An arginine on a strand, with a methionine and several phenylalanines for neighbors, distinguishes the binding site on the target, an NADH:ubiquinone oxidoreductase intermediate-associated protein 30 domain-containing protein from Xylariales. The binder is a helical minibinder of 65 residues. All structures and effects on binding described here are computed, and none is measured in a laboratory.

Target sequence: MPNSEPLFYLFGGYKPWIEQAWVSSDDRVRGGESQSYLVCSPDSSIATFRGDLDITALGGAGFASQRTVDPQSWDLLDYQGLRLGIIEGDGKKYTLVLKDEVPAKRSDGRDESSINWEFDFVAEKGDITISWEDFKPTYRGKPKEDATPLRLDHIKRISFMMRSFFGEQHGSFKLDIKYIAATQPNNQAQD

Starting binder sequence: MKKLKEGQTPEELYELLEEVMEEFEEEFGKDEKIIDDLLYQYYRNKEAMRKFIKEFQEFLEEEEQ

The binder's second helix makes most of the starting contacts. Its D37, Y40 and Q41 meet that arginine, target R163, while other binder residues reach the target loops carrying R140 and F166.

The first design, Y14->L with E32->S, is computed to be unfavorable relative to the start. In the first helix, Y14 hydrogen-bonds to the backbone of target R140 and rests against target K142. In the second, E32 forms a salt bridge with target R140 and a hydrogen bond with target S113. Leucine lacks the hydroxyl and serine the charge and reach, so either could explain why the variant has no reliable pose.

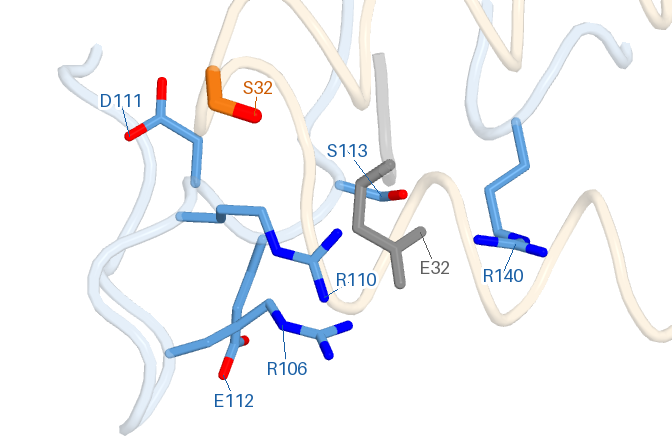
E32->S laid onto the earlier pose near target E112, S113 and R140, with the old side chain gray, the new one orange and target residues blue. Each close-up shows one of several predicted models, with close polar atoms joined by dashes; a bond that most other predictions lack is treated as absent in the text.

Combining D31->E with L39->D comes out behind in the prediction. Binder loop residue D31 only grazes target R110, whereas L39 lies against target R140. Aspartate might seem to suit an arginine, but the binder cannot be placed with confidence, perhaps because nonpolar packing matters more here than charge.

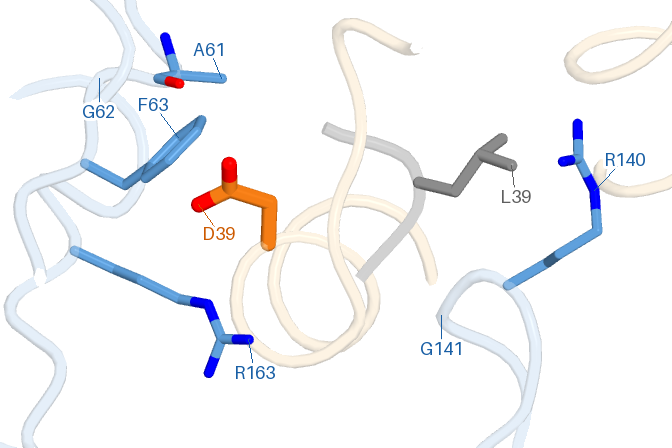
L39->D laid onto the earlier pose, with target F63, R140, G141 and R163.

The pair I34->L and Y42->W is also computed to be unfavorable. Binder I34 sits against target V29 and F63, and binder Y42 against target A61 and F166. Both substitutions keep the chemical class, yet the pose becomes uncertain, suggesting that shape matters at one or both positions.

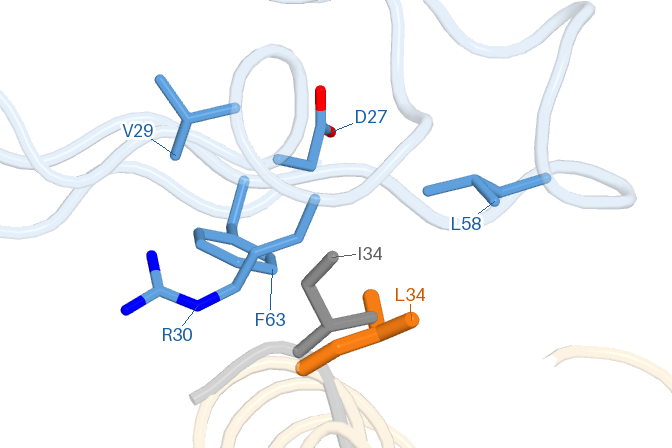
I34->L beside target V29, R30, L58 and F63.

On its own, Y40->Q comes out behind the starting design in the prediction. The tyrosine nestles among target E118, T138, G141, R163 and F165. Glutamine can hydrogen-bond but has no broad ring to fill this space, a likely reason that no dependable pose emerges.

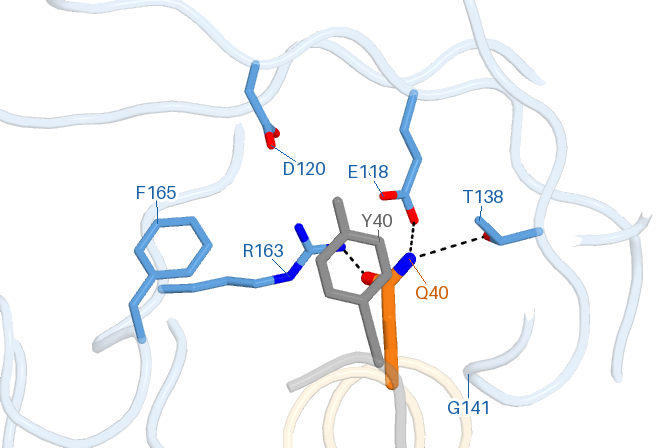
Y40->Q among target E118, T138, G141, R163 and F165.

A design carrying K30->M and Q41->P is computed to be unfavorable. Binder K30 scarcely reaches target R110, but Q41 hydrogen-bonds to target S164 and to the backbone of target A61, G62 and F165. Proline cannot supply that network and tends to disrupt helices, making it the likelier cause of the unresolved pose.

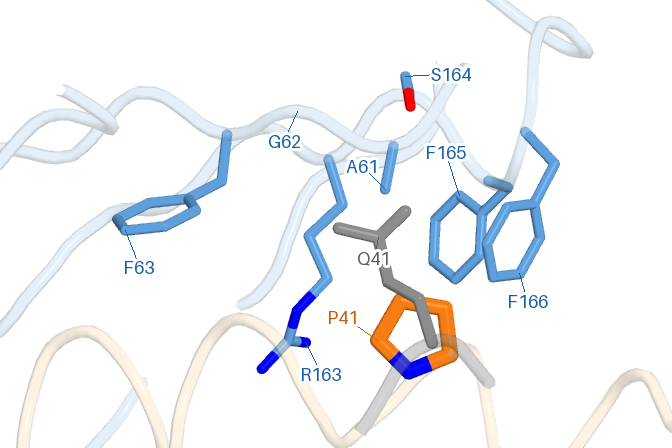
Q41->P with target A61, G62, S164, F165 and F166.

With F28->Y and Y40->R, the binder comes out behind in the prediction. Its F28 only brushes target R30, while Y40 lies against both E118 and R163 of the target. An arginine could pair with the first but may be repelled by the second, and it gives up the ring. No trustworthy placement results.

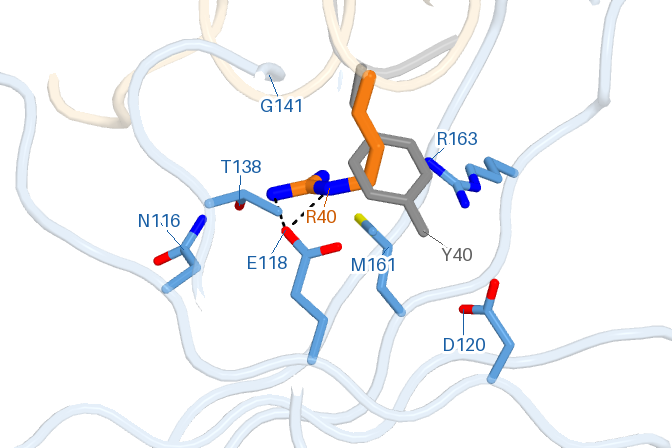
Y40->R near target E118, D120, T138 and R163.

Together, D31->Y and D37->N are computed to be unfavorable. Binder D31 has little target contact, whereas D37 forms a salt bridge with target R163 and lies against target F63 and M161. The pair removes two negative charges and puts a bulky ring in a loop. With the pose uncertain, the contacts cannot show which change matters.

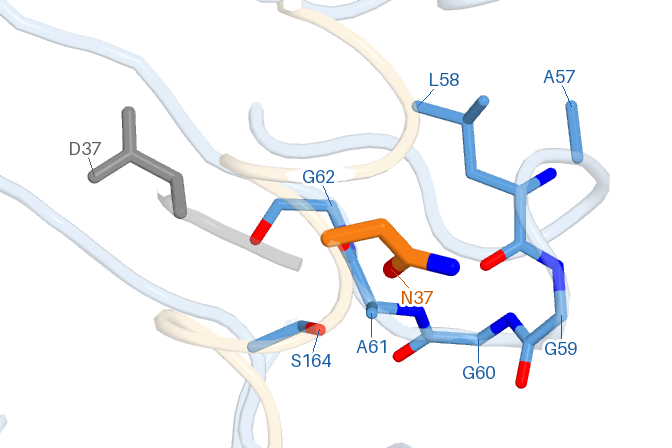
D37->N laid onto the earlier pose, with target L58, A61, G62 and S164.

The single substitution L39->Q comes out behind in the prediction. Leucine's contact with target R140 gives way to an unsettled pose. An arginine offers a hydrocarbon stem as well as a charged tip, and a polar amide probably suits that stem less well.

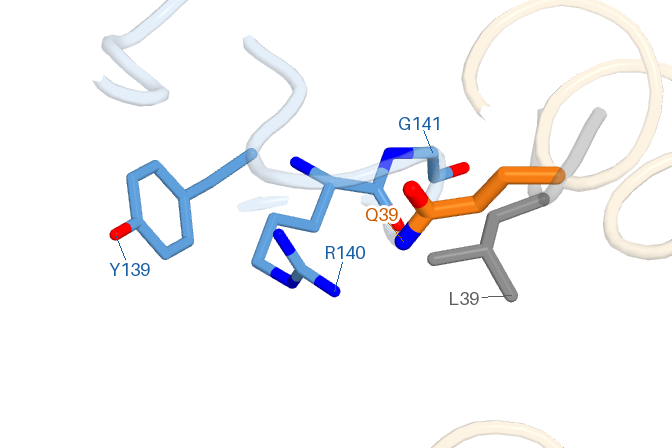
L39->Q laid onto the earlier pose beside target Y139, R140 and G141.

Introducing E18->W and K33->N is computed to be favorable, and this becomes the best design so far. Binder E18 hardly meets target R140, but W18 packs against it, as broad aromatic rings often do with arginine. Binder N33 contacts target D111, replacing the lysine's glancing approach to target S25, F63, S65 and M161. Either substitution could account for the gain, and both are carried forward.

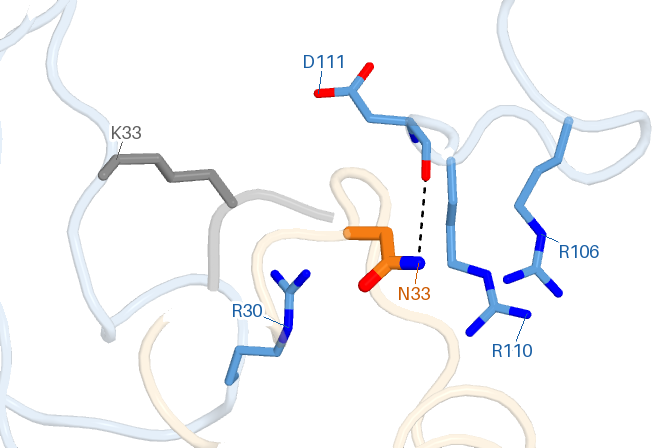
K33->N with the old binder laid onto the new pose, near target R30, R106, R110 and D111.

On this background, Y40->N comes out behind in the prediction. The tyrosine still occupies its niche by target T138, R163 and F165, and the asparagine variant cannot be positioned reliably. As with glutamine, loss of the ring is the probable cause.

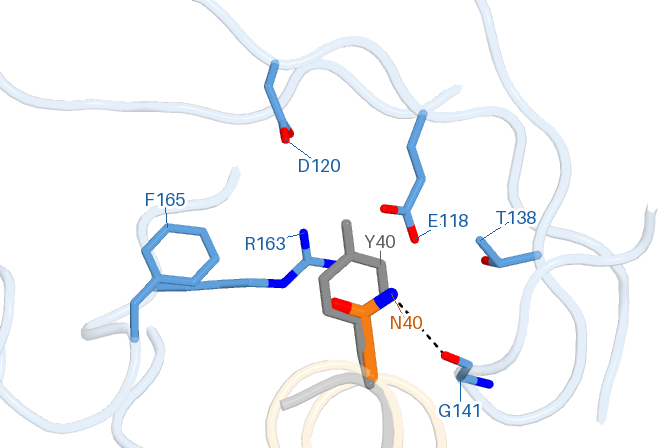
Y40->N among target E118, T138, R163 and F165.

The design with E11->R and N33->S is computed to be strongly unfavorable. Binder E11 forms a salt bridge with target K142, so arginine would bring like charges together. Serine also shortens the side chain that meets target D111. Both could contribute to the lack of a credible pose.

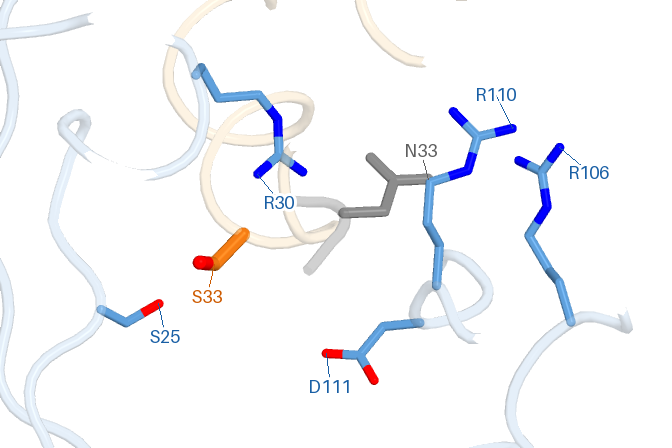
N33->S laid onto the earlier pose near target S25, R110 and D111.

K30->Y comes out about level with the best design so far in the prediction. The lysine skims target R30 and R110, while the tyrosine settles against target V29 and R30, and binder F28 also gains contact with target R30. The added packing brings no clear computed benefit, and K30 is retained.

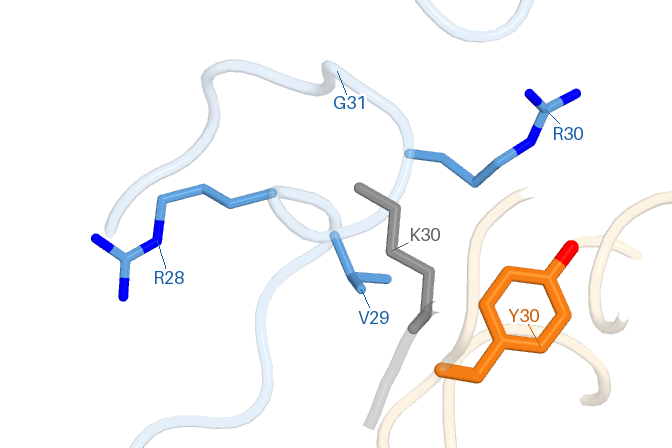
K30->Y beside target R28, V29, R30 and G31.

Pairing K30->A with Y40->R comes out far behind in the prediction. Binder K30 makes only marginal contacts and tolerates tyrosine, whereas every design lacking Y40, this one included, has an ill-defined pose. Removing the ring beside target R163 and F165 is therefore the more plausible cause.

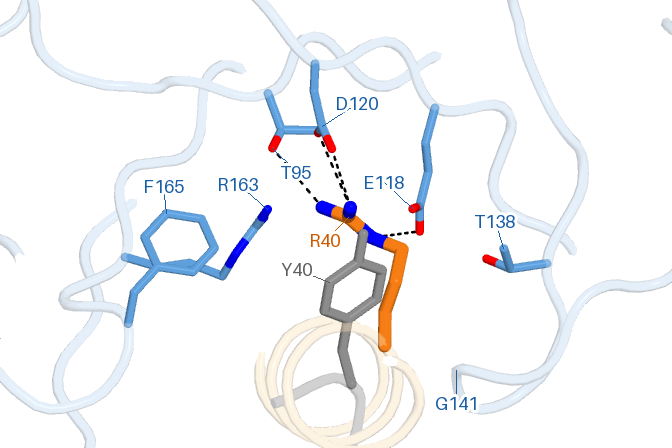
Y40->R with target E118, D120, R163 and F165.

I34->V with D37->N is computed to be strongly favorable, and both substitutions enter the best design so far. The smaller valine keeps contact with target V29 and F63 while releasing target S25 and R30. Asparagine stays against target F63 and M161 and exchanges the salt bridge to target R163 for a hydrogen bond. A neutral amide may be easier to bury beside those nonpolar residues.

Elsewhere, binder E27 gains a salt bridge to target R30, and binder F28 packs against the same arginine. Binder D36 loses its contacts with target S113 and R140, and binder L38 leaves target F63. D37->N also appears in the unfavorable design with D31->Y, so its value may depend on context, and it cannot take the credit alone.

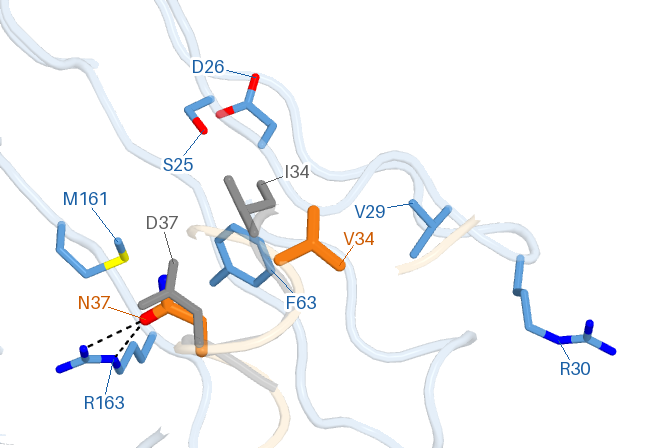
I34->V and D37->N with target V29, R30, F63, M161 and R163.

A design with L39->K and N45->Y comes out far behind in the prediction. Lysine puts a positive charge where leucine meets target R140, and tyrosine enlarges a binder loop residue already touching target F166. The pose is unreliable, so repulsion and crowding both remain possible explanations.

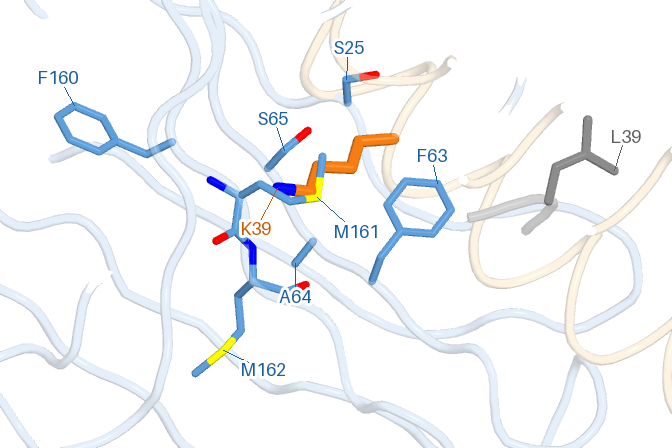
L39->K laid onto the earlier pose, with target S25, F63, S65 and M161.

The combination of E32->W and L39->M is computed to be unfavorable. By now, binder E32 forms a salt bridge with target K99 and hydrogen bonds with target D111 and the backbone of target S114. Tryptophan retains only packing against target D111, and M39 makes just a faint contact with target R140 and G141. Binder N33 also loses its hydrogen bonds to target S25 and S65, while binder D36 shifts from target N116 back to target S113 and R140. Both polar pairing and leucine's fit appear to suffer.

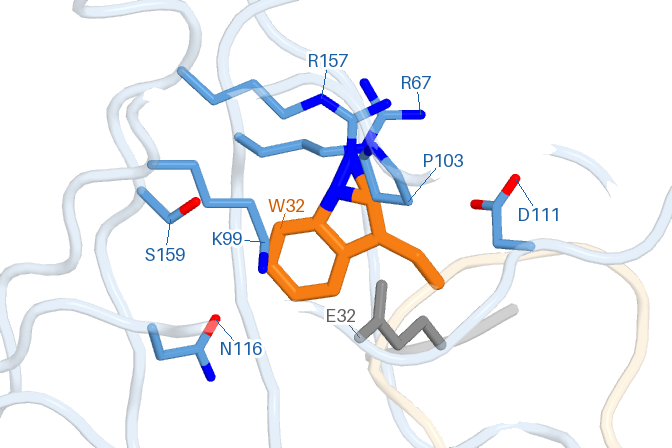
E32->W near target K99, P103, D111 and N116.

K46->P comes out ahead in the prediction and is kept. Neither side chain has a lasting contact with the target. The position begins the binder's third helix, where proline is often well tolerated and may stiffen the turn. Binder E22 gains salt bridges to target R106 and R110, while binder F28 loses contact with target V29, so the benefit appears to be indirect.

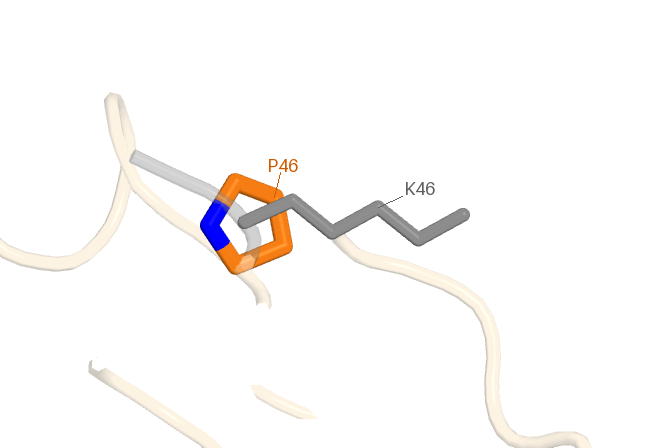
K46->P, with no target residue close enough to be drawn.

E32->L together with Y42->H is computed to be strongly unfavorable. Leucine lies against target P103, D111, E112 and S113 but forfeits the salt bridge to target K99 and the glutamate's hydrogen bonds. Histidine still meets target F166, yet loses tyrosine's contact with target A61 and its hydrogen bond to the backbone of target L58. New packing, including binder F52 against target G59, apparently fails to compensate.

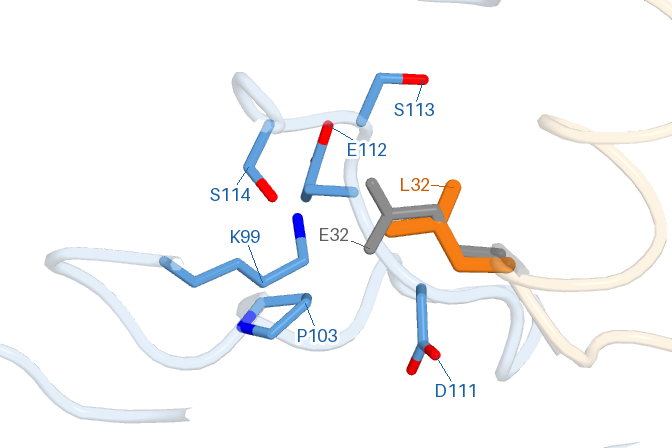
E32->L among target K99, P103, D111, E112, S113 and S114.

The best design overall carries E18->W, K33->N, I34->V, D37->N and K46->P, and comes out far ahead of the start in the prediction, with a confidently modelled interface.

Final binder sequence: MKKLKEGQTPEELYELLWEVMEEFEEEFGKDENVIDNLLYQYYRNPEAMRKFIKEFQEFLEEEEQ

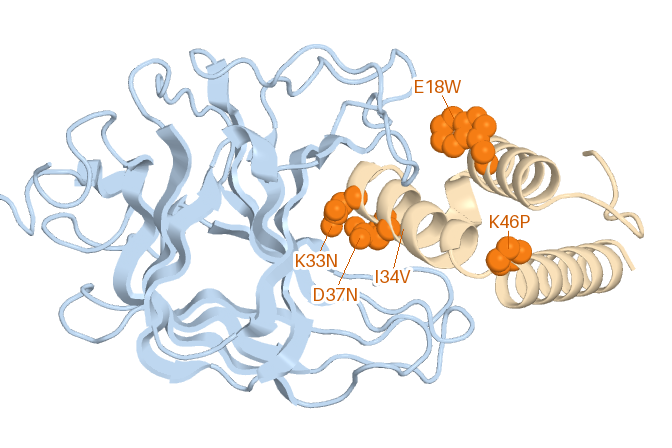
The whole final complex, with the target pale blue, the binder pale orange and side chains that differ from the start as orange spheres.

Against this target, the predictions favor an interface centered on the binder's second helix. Y40 supplies an aromatic ring beside target R163 and F165, Q41 an amide that bonds to target backbone, and Y42 a ring and hydroxyl spanning target F166 and L58. Compact V34 and neutral N37 are favored as a pair over target F63, and acidic E32 complements target K99. Around target R140 and K142, the preferred binder has nonpolar L39, aromatic Y14 and W18, and acidic E11. Its N33 hydrogen-bonds to target S25 and S65, and its P46 helps from outside the interface.

Single substitutions support Y40, L39 and P46 directly, while the other preferences rest on paired changes. The predictions most clearly discourage replacing the ring of Y40 or making position 39 polar or charged. More tentatively, they disfavor proline at 41, a positive charge at 11, and trading the polar bonds of E32 for hydrophobic bulk.